The target was a NusG-like N-terminal domain-containing protein from Pseudomonadota.

Target sequence: MSQTDPWLVLRTRSHQENTVELCLRQKQIIAYLPRHQVPRRRANGPRTFVQMPLFPGYIFVQPRMDQFEHMRYIRGSCGLILSGDKPAVMPERDLEAVQILVSSRTDLTVNPRLMPGERVEVVAGPFMGIQGELIRIKNEDRLVINAPLLSSSVSVEVDVDDVTSLEPRKVYSAVKPVSYQGIPA

Starting minibinder sequence: GPLEDVEYLDVRVEVFDRRRDGEDYDLFRLTINIRLSSGRRRRLRMNVLLPASFSLATHFLLIEMSVRQHLLQNGYEAELGLPFTEVDPDDDDQ

Predicted complex (target, then binder):
């Protein structure tokens, strides 16, 4: 008796998130549209904030299984996101974590600081093209990198903004020809 | 608005370990290669930072949502449904 219908992701037309949310409510379908506050940029007047969808063009929905095929026909809807040939499922635990991230105002676009021991490449400045290992963070603007040169290794000091990570822990790939017409009959 | 349609999409995702305020995160560095209906080719880059505690399925779902948003911000329209598979970092030249 603890069964709940799964959380799914509904894609919406641009700027139709609120419209879809209202329509879902009218149909008594549970939905969650995560929003965050963004500052309104105005030259005059007091600083204000507006609520914007966190993921523009998407809304999380919890329809009954007999409603899945109807989700694409909701006003402003573009249908459920699929994983393979089935609707993609958002585990409730992970959705709760999204809600916590939203409430904490964590900026998901901030590049976190590099770590000593990480393989890096210099992508700008006088040492452009050097690949090596980050030895230490000298200060907020400068890194020390150990890089092979000839038959030895050298330490070079570089700007933090001139360096990027080199060796990922894992790599994933997806290739898609964008063609619904390409699906075999 | 007049979005350009994407005819071909190739997304490569590199994953790095990060820590932020004592919490473990995965940094996803994306390289998005597209071919537009006009025949033009474009390469876009973006980062997504997500808690390491999320399931892999959640990671891919949020990455796909972020890719679509990034494409829209650059004036491109694409239908997604990205079946990500793990690849060997050293084998993409083979």

All structures and binding outcomes described here were computed, and none was measured.

The first variant carried S55T+L80M, both in binder loops. S55 had hydrogen-bonded to target D94 through backbone and side chain, while L80 had only grazed target K176. According to the model, the pair likely enhanced binding, and this became the working design. T55 kept both bonds, M80 made a backbone hydrogen bond to target K176, and binder L62 gained contact with target M90. The added contacts may have helped, but neither edit was tested alone.

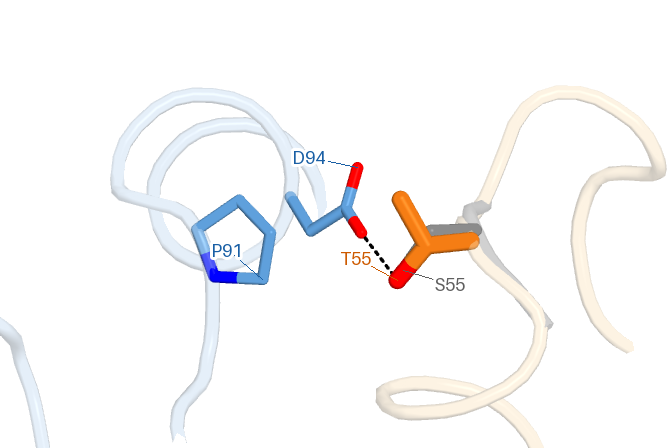
S55T beside target P91 and D94, with the old side chain gray, the new one orange and target residues blue. Throughout, dashed lines are the polar contacts of just the one model drawn; the text follows the consensus of the predictions, so the two can differ.

R20I changed a first-strand arginine that had brushed target T106, D107 and V110. Carrying it, the binder was predicted to be weaker than the working design. I20 found no stable contact, and binder R18 and R29 lost hydrogen bonds to target S165. The arginine may have helped position its neighbours despite its own light contacts.

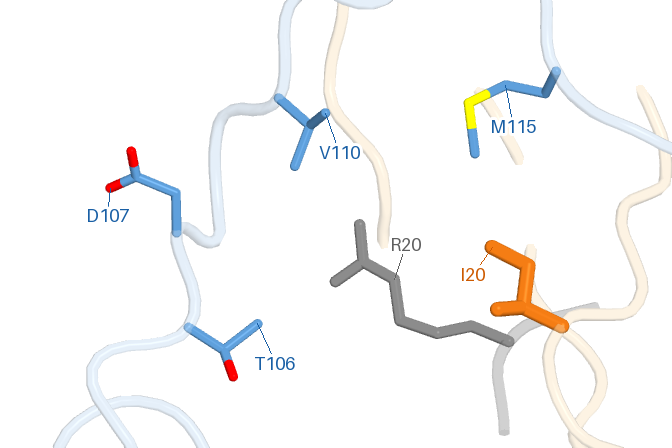
R20I with target T106, D107, V110 and M115.

E86M replaced a loop glutamate that had rested against target Y172. Predicted binding deteriorated. M86 touched both target K170 and Y172, but binder E7 lost its backbone pairing with target V178, and binder R29 its bond to the backbone of target S165. These distant losses may have outweighed the local gain.

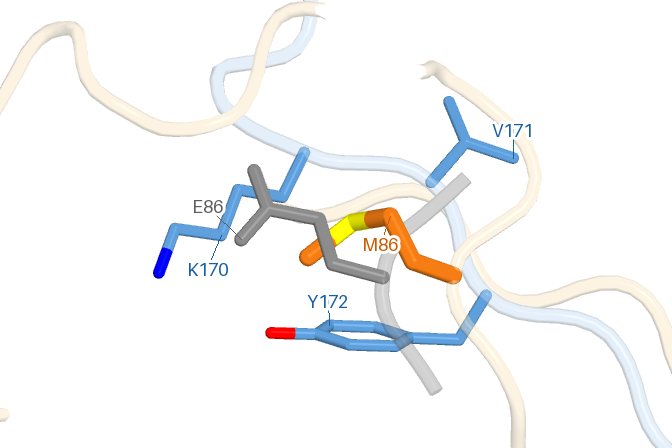
E86M with target K170, V171 and Y172.

In F16Y+L61I, the first-strand F16 had lain along target S165 through P168, and the helical L61 against target V9 and M90. The variant was expected to surpass the working design in binding, and both edits were carried forward. Y16 kept most of the old ring's contacts, while I61 added target I81 and A88. Isoleucine's branching may have suited this hydrophobic patch, although its contribution could not be separated from the tyrosine's.

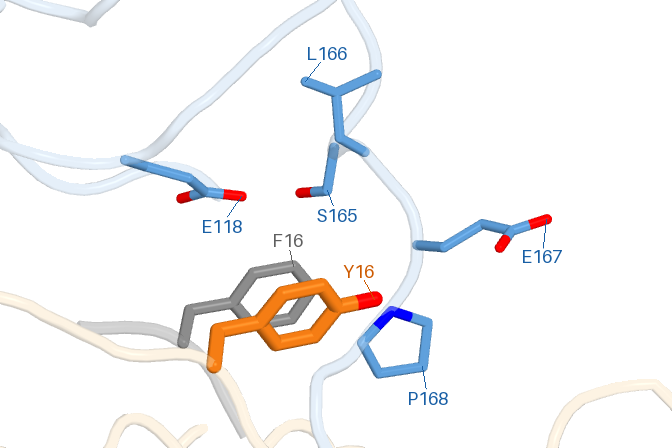
F16Y with target E118 and S165 through P168.

E64Y+V87N altered the helix and a loop. Binder E64 had hydrogen-bonded to target Y58 and touched target I81; binder V87 had paired backbones with target V171 and lain against V171 through S173. The computed outcome was a large loss of engagement. Y64 kept the packing but not the hydrogen bond, and N87 held no lasting contact. A polar asparagine plausibly anchored the loop less well than valine, though either edit could have been costly.

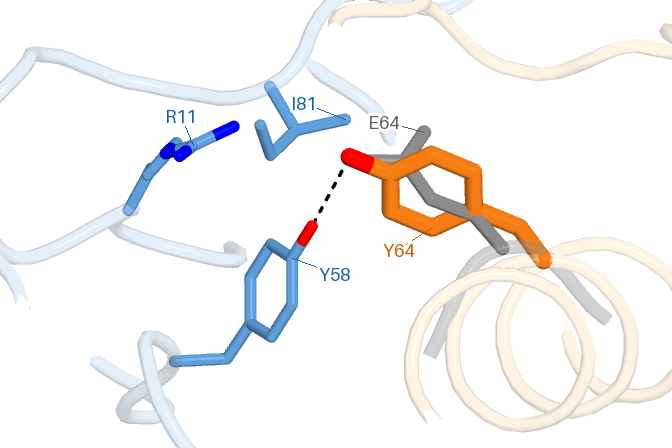
E64Y with target R11, Y58 and I81.

V15L+E64R changed that glutamate together with the first-strand V15, which had paired backbones with target R169 and K170 and touched target Y172. Grafting these edits onto the working design greatly loosened its modelled grip. L15 retained the pairing, whereas R64 only skimmed target Y58. Losing that hydrogen bond and placing a positive charge near target R11 offered one explanation, without excluding a cost from the larger leucine.

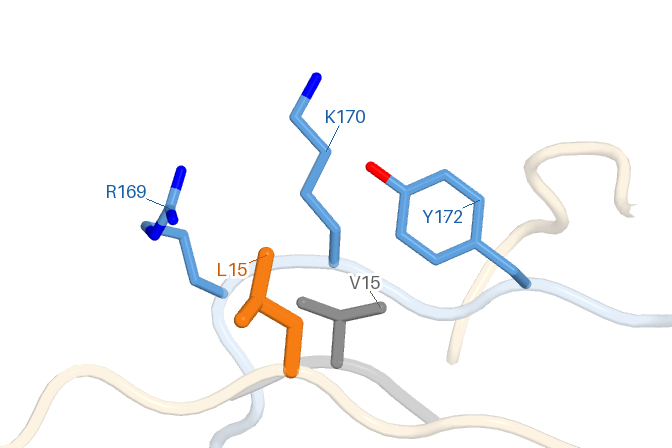
V15L with target R169, K170 and Y172.

I61W replaced the helical isoleucine seated among target V9, I81, A88 and M90. By the model's account, it likely diminished binding severely. No reliable bound arrangement emerged, so contacts could not be assigned. The indole was probably too large for a site that had accepted leucine and isoleucine.

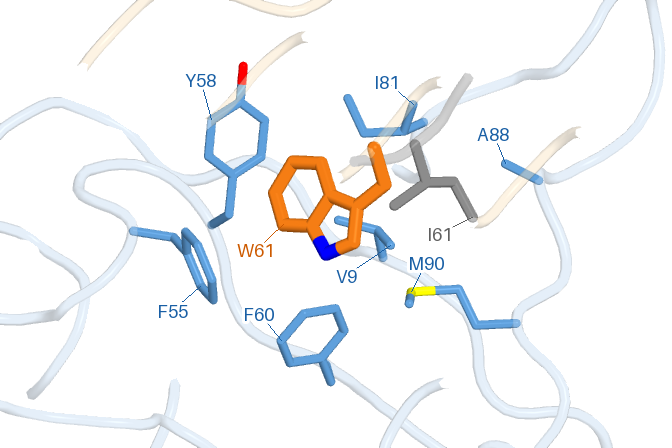
I61W with target V9, F55, Y58, F60, I81, A88 and M90.

Y16M+F54V exchanged two binder aromatics: Y16 had contacted target S165, E167 and P168, and the loop residue F54 had covered target D94, A97, V98 and L101. This variant was predicted to be a much weaker binder than the working design. M16 reached only target P168, and V54 only target D94. Both sites probably benefited from a broad ring, but their shares of the loss were unresolved.

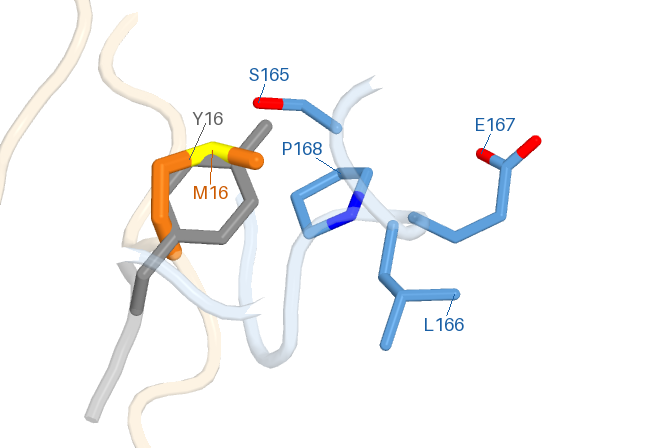
Y16M with target S165 through P168.

Y8I changed a first-strand tyrosine that had leaned on target V175. Computed binding improved, and the edit joined the working design. I8 itself made only a glancing contact with target K176, but salt bridges appeared between binder E7 and target K176 and between binder E64 and target R11. Other contacts disappeared, including E7's backbone pairing with target V178, so the benefit seemed indirect and was not clearly explained.

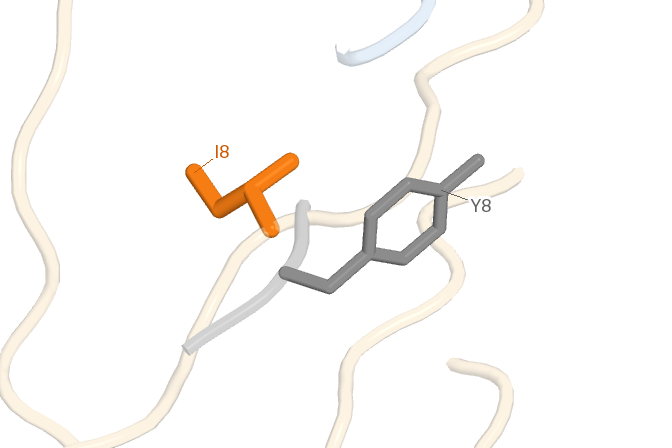
Y8I, with the old binder laid onto the new pose and no target residue near enough to draw.

D26K+I61R involved the second-strand D26, which had formed a salt bridge with target R169, and I61 in the hydrophobic patch around target V9 and M90. The variant was expected to fall far short of the working design in binding. The model could not place it with confidence. Lysine may have repelled target R169, and arginine would have brought a charge into a nonpolar site; either might have sufficed.

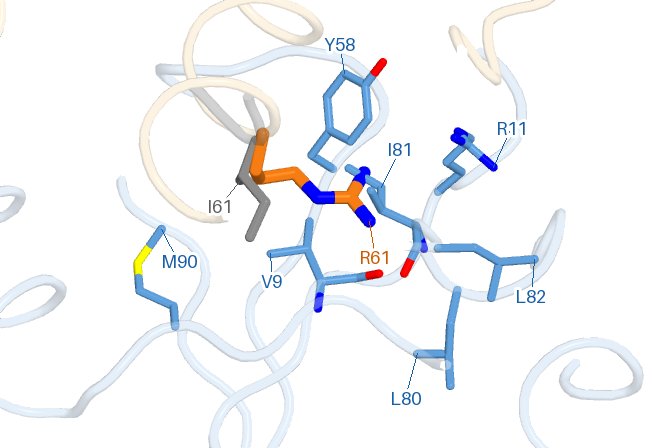
I61R, laid onto the earlier design's pose, with target residues including V9, R11, Y58, I81 and M90.

F60V+V87L changed the helical F60, which had pressed against target Y172, and the loop residue V87, which had contacted target V171 and S173. The predicted result for target engagement was a loss. V60 left target Y172 and only grazed target L82. L87 kept the backbone pairing and reached target Y172, but binder F84 and P89 lost contact with target S173 and V171, respectively. The missing ring or a disturbed loop could have been responsible.

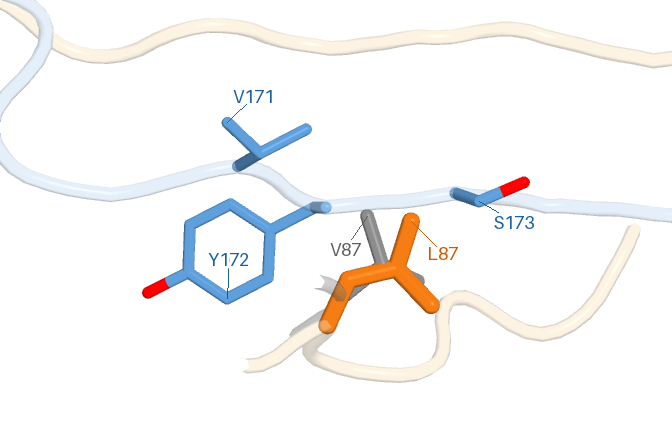
V87L with target V171, Y172 and S173.

R18Y+R29I replaced arginines on the first and second strands. R18 had formed a salt bridge with target E118, and R29 a hydrogen bond with target S165. Adding these edits to the working design loosened its predicted grip. Y18 lay against target M115, P116 and E118 and bonded to the P116 backbone, while I29 scarcely reached target S165. The new contacts apparently did not repay the lost polar ones.

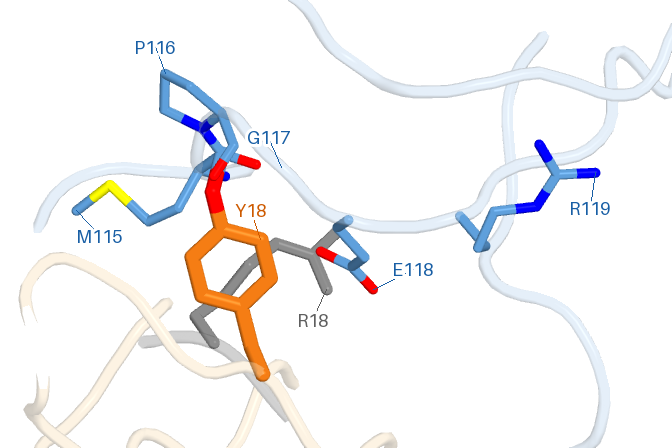
R18Y with target M115 through R119.

T55Y changed the loop threonine that had touched target P91 and hydrogen-bonded to target D94. The model indicated that binding was likely much diminished. Y55 contacted target P91 and R93 and kept the backbone bond to D94, but the side-chain bond was gone. Serine and threonine had both supplied it, suggesting that the hydroxyl needed to sit close to the backbone.

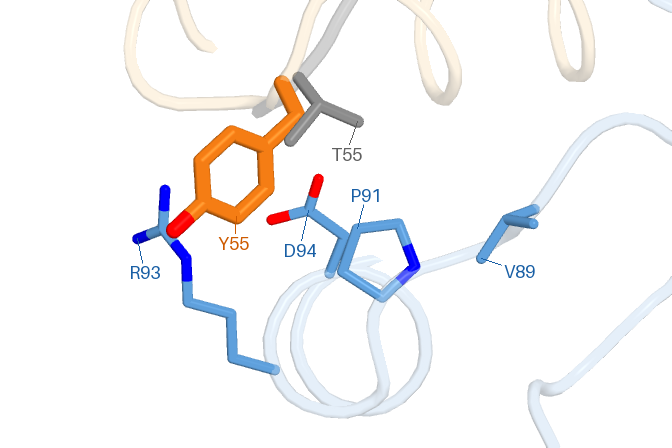
T55Y with target V89, P91, R93 and D94.

F54K replaced the loop phenylalanine lying on the target helix at D94, A97 and V98. With this edit, the binder was predicted to be far weaker than the working design. No dependable complex was obtained. Even with acidic target D94 nearby, lysine presumably could not substitute for a ring covering the helix's nonpolar face.

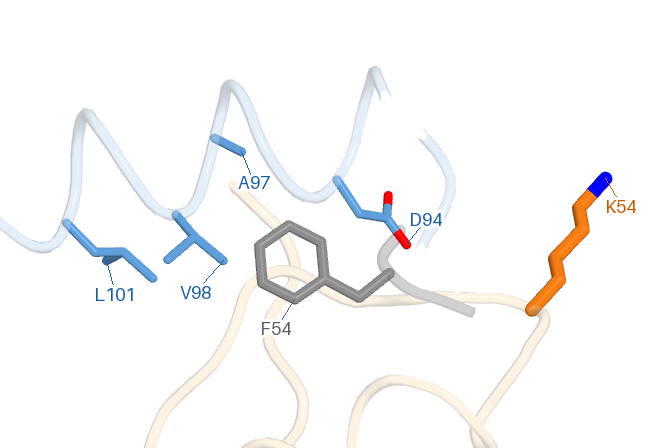
F54K, laid onto the earlier design's pose, with target D94, A97, V98 and L101.

E14P changed a first-strand glutamate that had rested on target P168. Modelled binding deteriorated. The binder shifted, and P14 made no persistent contact. Binder L9 lost its backbone pairing with target K176, binder R12 its contact with target V171, and binder D17 its salt bridge with target R169. Proline, with its constrained backbone and missing amide hydrogen, probably distorted the strand.

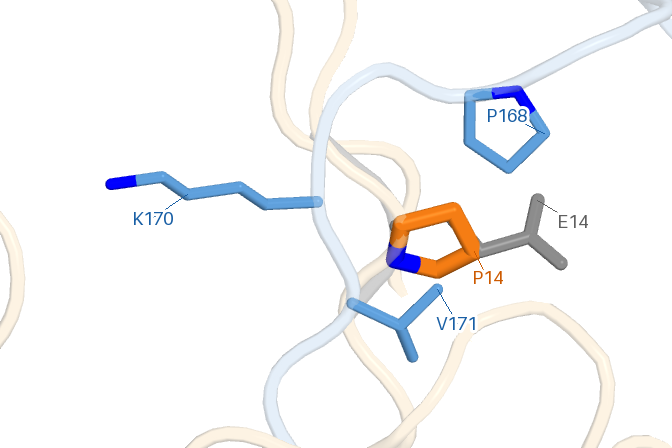
E14P with target P168, K170 and V171.

The best design overall carried Y8I+F16Y+S55T+L61I+L80M. It was predicted to bind far better than the starting design, with a confidently modelled interface.

Final sequence: GPLEDVEILDVRVEVYDRRRDGEDYDLFRLTINIRLSSGRRRRLRMNVLLPASFTLATHFILIEMSVRQHLLQNGYEAEMGLPFTEVDPDDDDQ

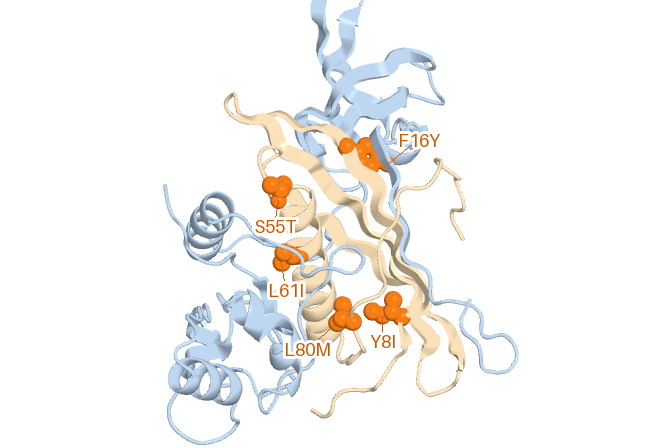
The whole final complex, with the target pale blue, the binder pale orange and side chains that differ from the start as orange spheres.

The predictions favored a binder that paired backbones with the target's R169 to K176 stretch, using first-strand positions 9, 11, 13 and 15 and loop positions 85 and 87. Beside that framework, they favored an aromatic at binder 54 against the target helix, a small hydroxyl side chain at 55 for target D94, and a medium-sized aliphatic residue at 61 for the patch around target V9 and M90. Single edits also supported I8, R20 and E86 in the binder. Evidence from paired edits was less direct, but pointed to aromatics at binder 16 and 60, valines at 15 and 87, and matched polar partners: binder E64 with target R11 and Y58, binder D26 with target R169, binder R18 with target E118, and binder R29 with target S165. The predictions argued against proline within the pairing strand, bulky rings at binder 55 or 61, charges on the hydrophobic patches, and charge reversals facing the target's arginines.